# Antibody Fv substitutions at the gacX interface

The target was Rho GTPase-activating protein gacX from Dictyostelium discoideum.

Target sequence: STVEEVNIPLFLHNGFKYIIQHGLGIEGIFRIAGTKDKVKQLQMQLDKGENIDYDASKVDPVDLADLMKIYFRELPDCLLQSDQYDHFISLLTLDRLGQIQKLRELVSSLRPENREMLKQLIWFLGRIAVNSTTNKMSEENLGLVWGPNLLWKGGKAVSTTDMMELMAGAGKIKLIVTLLIEEQEHVF

Starting Fv, numbered sequentially along each chain: VH: QVQLVQSGAEVKKPGASVKVSCKASGYLFTSYYMHWVRQAPGQGLEWMGWINPSDSSTYYNEKFKGKATMTSDTSASTAYMELSSLRSDDTAVYYCARGSFMDDWDAYFDYWGQGTTVTVSS VL: DIVMTQSPSTLSASVGDRVTITCKASQSIDDWVAWYQQKPGKAPKLLISDASSLQSGVPSRFSGSGSGTEFTLTISSLQPDDFATYFCQQYNSYPFTFGQGTKLEIK

Predicted structure:
């Protein structure tokens, strides 16, 4: 298609702005838990199609952080596309330069709406990581927290063997998301 | 079988420090948050905070910031909690307790250590 | 901090009795409540999570209910092994807090 603006959901756009304004200094943002009943209330508003005015409602950035993670986990398919799982994991067998080149290829092959959402999310996570001396959320910490929300295999693991694979996969997905944040200038 | 085995009882003088260990077995240590809970004599339970063994991150109940320091050693599958500048009102049983699986920060505790009694007396 | 208030503080009952222990939260916490049993000198044992979900290996005579601010633990027919202290705990928000306990004694 021709080049055109690909929008992300308004709640994410406004949410990124809100956390940049109010949450960059919060130690453990995205790692510490929000207040569950408040996160549930926000999710119910989102599910009804309501706009959330974060400033007027004085939303806690930690609650909004949980809402964002829930949104990505509840997508019909993960943002990085579950059919690409093995391709993403396999890039880790390459040296750093090869990893960056393969990551650029994989990102460019995503559906346009997923690629744009990923680009904006990764930009936003980079803004958090720049403040890691205060908030303690480095690229690696964000990779650990965000990995499971962005990439999984299509099936659900229900066995002990599957649990061991989840652990091995979680560490690898962490590295992929870390690389996205660190090398976004070269990937997007 | 999931098991949390804690270090033995300690008797300390005011101003000293104590480090309680909690050795985990029967599950993937880095896959679950480890919580610490105290119980003063004849009293209820107080949640102290958690450590995430996968990245050593911590979260403390404000009441215990500056008093407690949580660490872990993944190669030994062991969590630690150090109490500093002990006072008599730090006398309590200290439990480690396993939280829910990684990715969920649930704070209900399905397995508990046997408890470590710390007695602070002048 | 969310205060969890249990009632009664002490309950005397006989084997075979039906007992109910109540826990009130100082604010609405949906169903983010767990219940524990603790015997003297022992660590607490998880009985129920999410207000009503019975943990594996816990006898079916234990049940939990409630949402919002009021929660109950019910033992339908007391057994000798059930005489202990029971605690509720909320995990809706930091800091996670426990009720003060209910001691269930043999009559």

All structures and outcomes described here were predicted by computation, and none was measured.

## The CDR3 loops of VH and VL

Design 1 changed VH tryptophan 105 to tyrosine and VL phenylalanine 96 to histidine, and was predicted to be a far worse binder than the start. VH Trp105 had rested against target Ala33 and Lys36, whereas VL Phe96 had made no consistent contact. With a smaller ring at one position and a more polar ring at the other, the Fv could not be placed reliably on the target. This pair alone could not show which substitution was responsible, and the start remained the baseline.

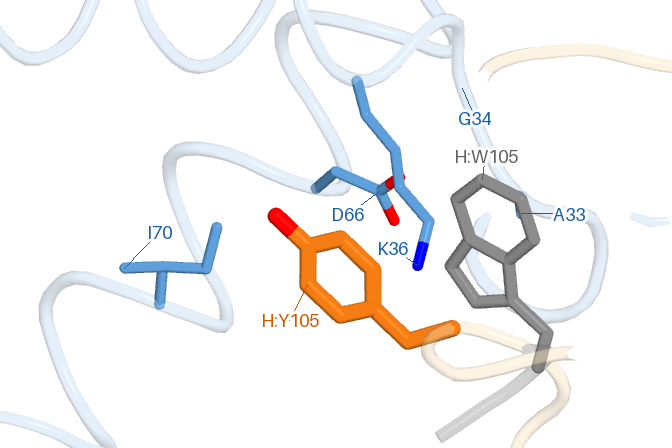
VH tryptophan 105 to tyrosine near target Ala33, Lys36, Asp66 and Ile70, with the old side chain in gray, the new one in orange and target residues in blue. Only one of the repeated predictions is pictured each time, with dashes for its possible hydrogen bonds; the discussion ignores those that don't recur across predictions.

For design 2, VH methionine 102 to glutamine with VL phenylalanine 96 to tyrosine, the result was improved predicted binding. Neither original residue had engaged the target steadily. VH Gln102 now grazed target Arg31, and VL Tyr96 just reached target Ala33 and Lys36, although VH Trp105 lost its packing against that lysine. An amide and a hydroxyl plausibly suited these basic surroundings, but such faint contacts did not fully explain the gain. Both substitutions entered the baseline.

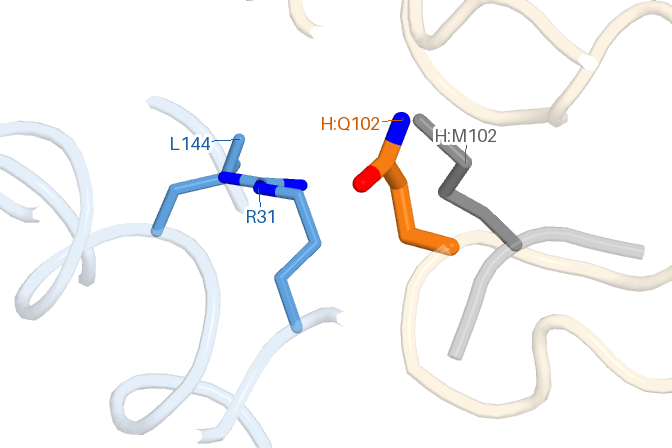
VH methionine 102 to glutamine, with target Arg31 and Leu144.

In design 3, with VH glutamine 102 returned to methionine and VL tyrosine 96 changed to histidine, predicted binding dropped sharply. The baseline's light contacts with target Arg31, Ala33 and Lys36 gave way to a complex too uncertain to interpret. This sequence differed from the start only by VL His96, so histidine there appeared sufficient to unsettle the interface, and it might also have accounted for design 1. Design 2 stayed the baseline.

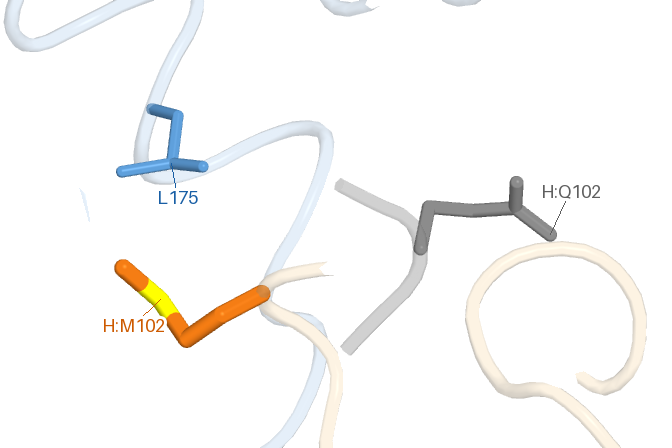
VH glutamine 102 to methionine, with the old binder laid onto the new pose and target Leu175 drawn.

## The VH contact surface

Design 4 combined VH tyrosine 32 to phenylalanine with VH aspartate 55 to glutamine, giving what was expected to be a worse binder. Either ring at VH position 32 lay against target Met167. VH Asp55, however, had formed a salt bridge with target Arg31 and a hydrogen bond to target Asn141, whereas neutral glutamine only leaned on Arg31 and Leu144.

The salt bridge from VH Asp103 to target Arg73 also disappeared. VH Asp104 gained a backbone hydrogen bond to target Lys36, and VH Trp105 gained packing against target Lys36 and Val39, but these apparently did not repay the loss of the charge pairs. Neither substitution was kept.

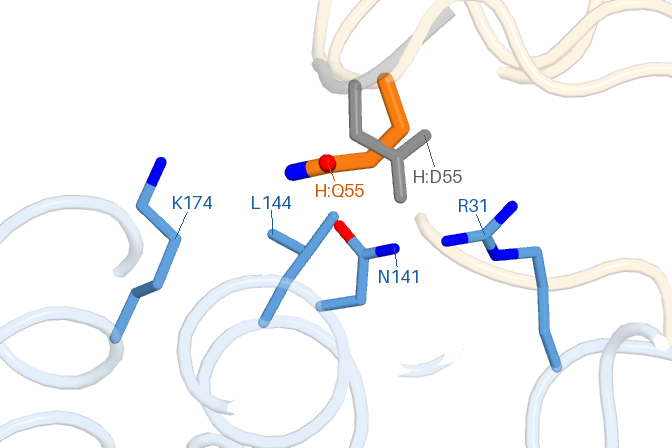
VH aspartate 55 to glutamine, with target Arg31, Asn141, Leu144 and Lys174.

The net effect of design 5, VH phenylalanine 101 to tryptophan with VH tryptophan 105 to aspartate, was poorer modelled binding. The larger ring at 101 kept target Met167 and also reached Pro148 and Met163, while VH Gln102 settled against target Leu144. In the baseline, VH Trp105 had covered target Arg31, Ile32, Ala33 and Lys69. Aspartate engaged only Lys36, through packing and a backbone hydrogen bond. Losing the broad indole surface may have outweighed the added contacts, though the substitutions were not tested separately. The baseline was unchanged.

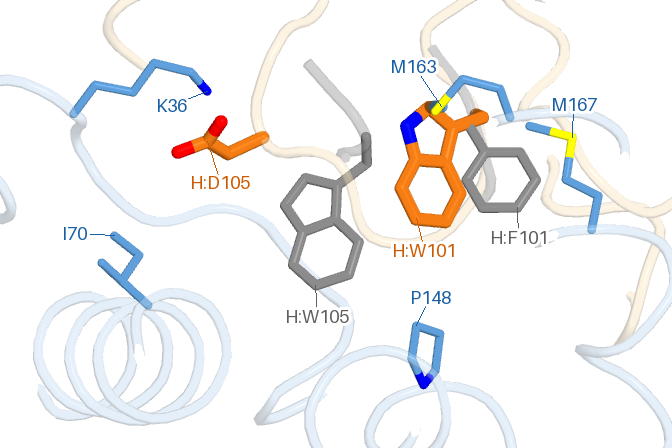
VH tryptophan 105 to aspartate and phenylalanine 101 to tryptophan, with the old binder laid onto the new pose near target Lys36, Ile70, Pro148, Met163 and Met167.

## The region around target Lys36 and Asp37

When design 6 changed VH glutamine 102 to methionine and VL asparagine 92 to aspartate, computed binding fell steeply. VL Asn92 had shared a main-chain hydrogen bond with target Lys36 and had bonded to both the backbone and side chain of target Asp37. The new complex had no dependable arrangement. Aspartate lacks the amide's hydrogen bond donor and would put a negative charge beside Asp37, a plausible cause, although the VH reversion could have contributed. Both were discarded.

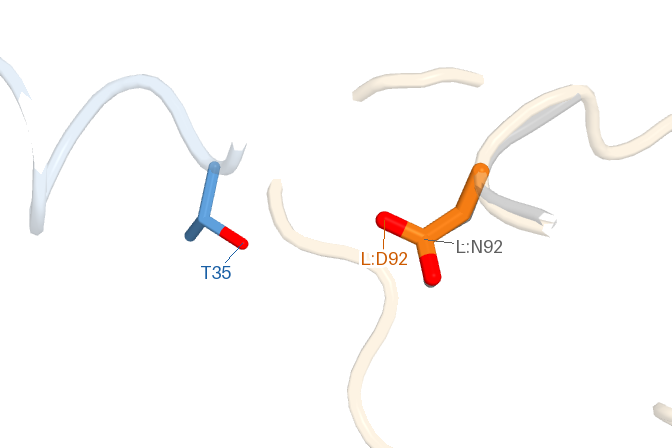
VL asparagine 92 to aspartate, with the old binder laid onto the new pose beside target Thr35.

Design 7 made one substitution, VL tyrosine 96 to alanine, and was predicted to be a much weaker binder. The tyrosine had only brushed target Ala33 and Lys36, yet removing its ring left the position of the Fv uncertain. Phenylalanine and tyrosine had both supported a defined interface, while histidine and alanine had not. A six-membered aromatic ring here probably braced the neighbouring loops, a role that target contacts alone would not reveal. The baseline kept its tyrosine.

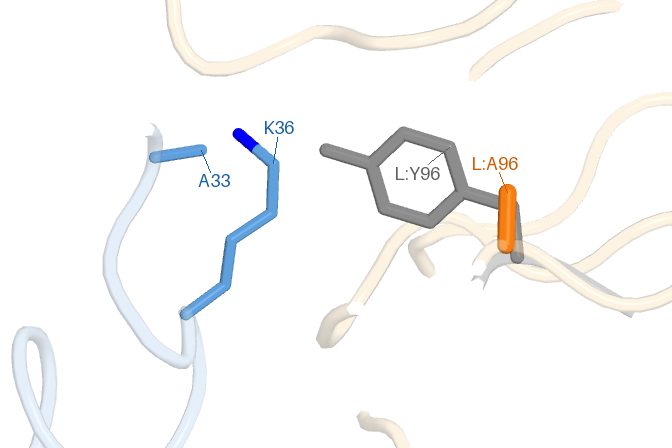
VL tyrosine 96 to alanine, with target Ala33 and Lys36.

For design 8, VH phenylalanine 101 to tyrosine with VL tryptophan 32 to tyrosine, the outcome was better predicted binding. The partners stayed the same: VH residue 101 lay against target Met167, and VL residue 32 against target Lys36. Tyrosine preserved an aromatic face for the methionine and for the hydrocarbon stem of the lysine, while offering a hydroxyl at its edge. The contacts did not explain the improvement or assign it to either position. The pair was carried forward as the new baseline.

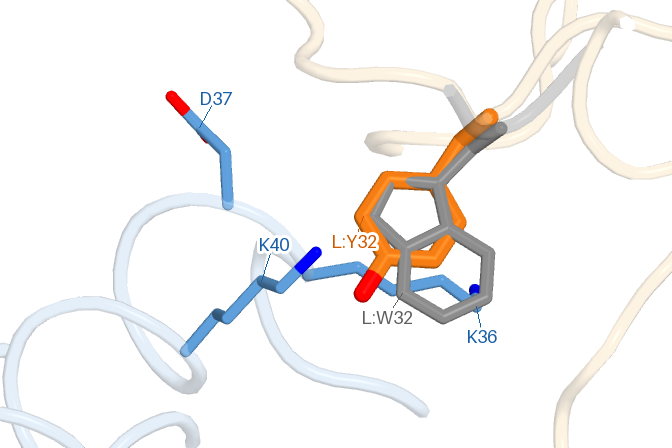
VL tryptophan 32 to tyrosine, with target Lys36, Asp37 and Lys40.

With VL tyrosine 32 to tryptophan and VL asparagine 92 to glutamine in design 9, expected binding dropped far below the baseline. VL Tyr32 had flanked target Lys36 while VL Asn92 hydrogen-bonded to Lys36 and Asp37, and no trustworthy complex emerged without them. Tryptophan had been tolerated in earlier baselines, which cast more suspicion on glutamine. Its extra methylene may have pushed the amide out of register with the target backbone. Design 8 remained the baseline.

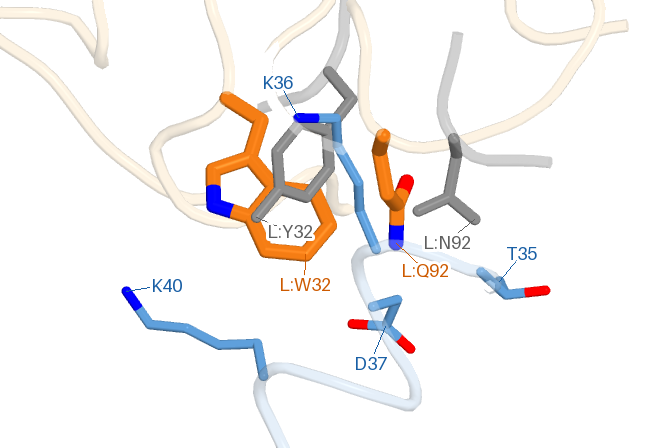
VL asparagine 92 to glutamine and tyrosine 32 to tryptophan, with target Thr35, Lys36, Asp37 and Lys40.

## CDR-H2 and the loops across the interface

Design 10, VH aspartate 55 to glutamate, came down to much poorer computed binding. Aspartate had paired with target Arg31 and touched target Leu144. Glutamate kept the charge, yet the Fv no longer adopted a well-defined position. Since glutamine had also appeared in a weaker design, the site seemed to need a short side chain, although the contacts did not explain why the glutamate design suffered more. Aspartate was retained.

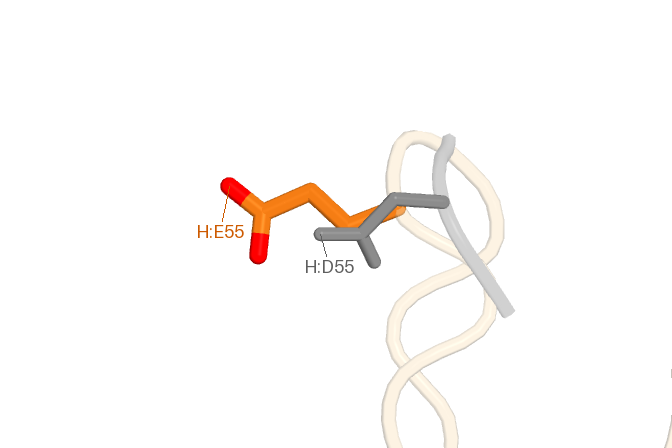
VH aspartate 55 to glutamate, with the old binder laid onto the new pose and no target residue close enough to draw.

Given VH tyrosine 101 to valine and VL tyrosine 32 to tryptophan, the modelled binding of design 11 declined greatly. The tyrosines had met target Met167 and Lys36, respectively, and their replacements could not be located with confidence. This sequence differed from design 2 only in having valine for phenylalanine at VH position 101. That comparison pointed to the valine, which was probably too short to cover Met167 as the aromatic residues had. The baseline stood.

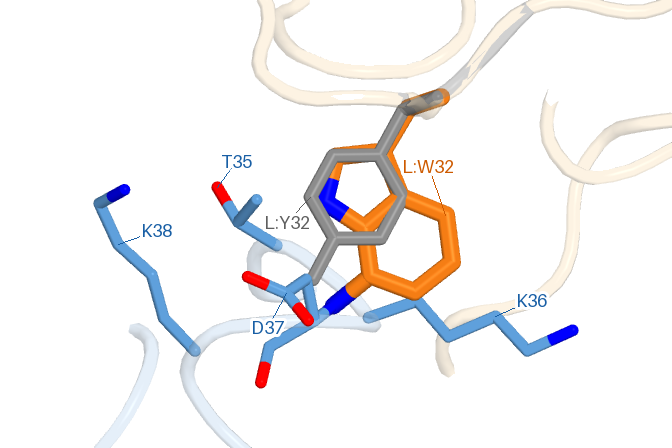
VL tyrosine 32 to tryptophan, with the old binder laid onto the new pose near target Thr35, Lys36, Asp37 and Lys38.

Design 12 changed VH serine 57 to phenylalanine and was predicted to be a far better binder. Serine had touched and hydrogen-bonded to target Arg31. Phenylalanine gave up that bond but stayed against the arginine and extended to target Gly28, Lys136 and Met137. Elsewhere, VH Gln102 gained contact with target Pro148, and VL Tyr91 lost its packing against target Lys36. The ring probably buried surface that serine could not reach, which was worth more than the hydrogen bond. This design became the baseline.

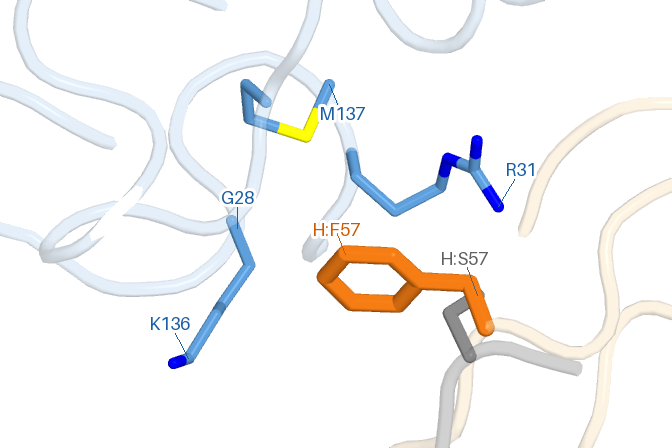
VH serine 57 to phenylalanine, with target Gly28, Arg31, Lys136 and Met137.

The result of design 13, VL asparagine 92 to tryptophan, was a large loss of predicted binding. The hydrogen-bonded fit against target Lys36 and Asp37 gave way to an unresolved complex, and this time no second substitution shared the blame. Together with the aspartate and glutamine designs, this suggested that the site needed both the size and the neutral amide of asparagine, which was kept.

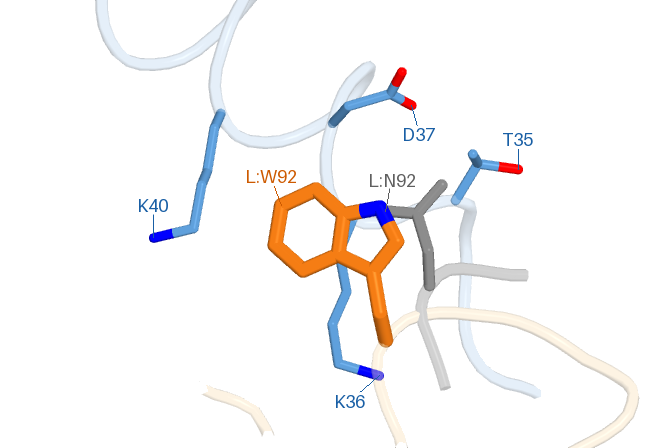
VL asparagine 92 to tryptophan, with target Thr35, Lys36, Asp37 and Lys40.

In design 14, with VH tryptophan 50 to glutamate and VL serine 28 to phenylalanine, expected binding dropped. VH Trp50 had lain against target Arg31 and Ile32, whereas glutamate found no lasting partner despite its charge. VL Phe28 pressed against target Asp37, which serine had only skimmed.

The Fv also shifted. VH Leu28, Phe57 and Tyr101 gained target Met164, Ile32 and Met163, respectively, while VH Ser54, Asp55 and Phe57 lost target Leu144, Asn141 and Gly28. The indole may have helped to seat CDR-H2, but its effect was not isolated. Neither substitution was adopted.

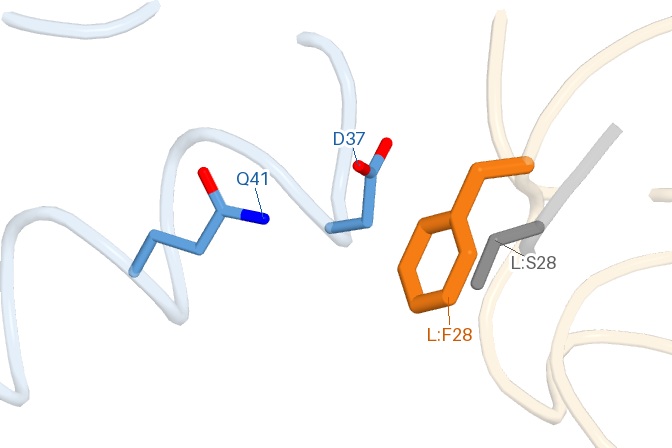
VL serine 28 to phenylalanine, with target Asp37 and Gln41.

## The interface as a whole

Design 12 was the best overall, with predicted binding far better than that of the start and a confidently modelled interface. It carried VH Phe57, Tyr101 and Gln102 together with VL Tyr32 and Tyr96.

Final Fv: VH: QVQLVQSGAEVKKPGASVKVSCKASGYLFTSYYMHWVRQAPGQGLEWMGWINPSDSFTYYNEKFKGKATMTSDTSASTAYMELSSLRSDDTAVYYCARGSYQDDWDAYFDYWGQGTTVTVSS VL: DIVMTQSPSTLSASVGDRVTITCKASQSIDDYVAWYQQKPGKAPKLLISDASSLQSGVPSRFSGSGSGTEFTLTISSLQPDDFATYFCQQYNSYPYTFGQGTKLEIK

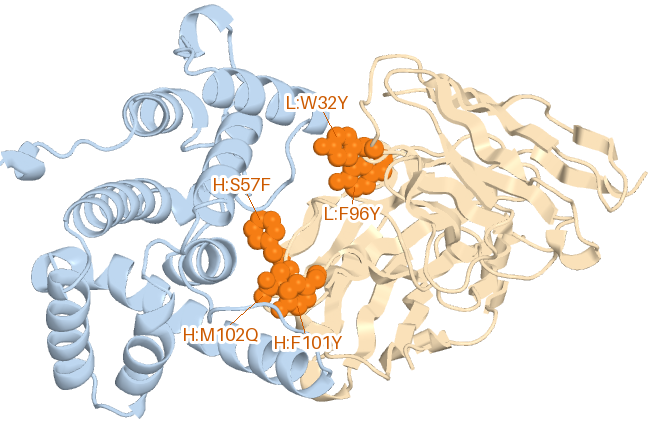
The whole final complex, with the target in pale blue, the binder in pale orange and side chains that differ from the start as orange spheres.

Around target Arg31 and Ile32, the predictions favored a short acid among aromatic residues: VH Asp55 for the salt bridge, with VH Trp50, Phe57 and Tyr59 for packing. In CDR-H3 they favored Tyr101 against target Met167, Gln102 beside target Pro148, Asp103 paired with target Arg73, and Trp105 spread over target Lys36, Val39, Asp66 and Ile70.

Along target residues 32 to 37, the preferred VL surface combined the hydrogen bonds of Asn92 with the rings of Tyr32, Tyr94 and Tyr96, the last bonded to target Lys36 in the final model. The support for VH Tyr101 with VL Tyr32, and for VH Gln102 with VL Tyr96, over their starting residues came from paired substitutions.

The predictions disfavored lengthening VH Asp55, replacing VL Asn92, placing histidine or alanine at VL position 96, and shrinking VH position 101 to valine. Less directly, they argued against exchanging VH Trp50 or Trp105 for an acid, even beside basic target residues.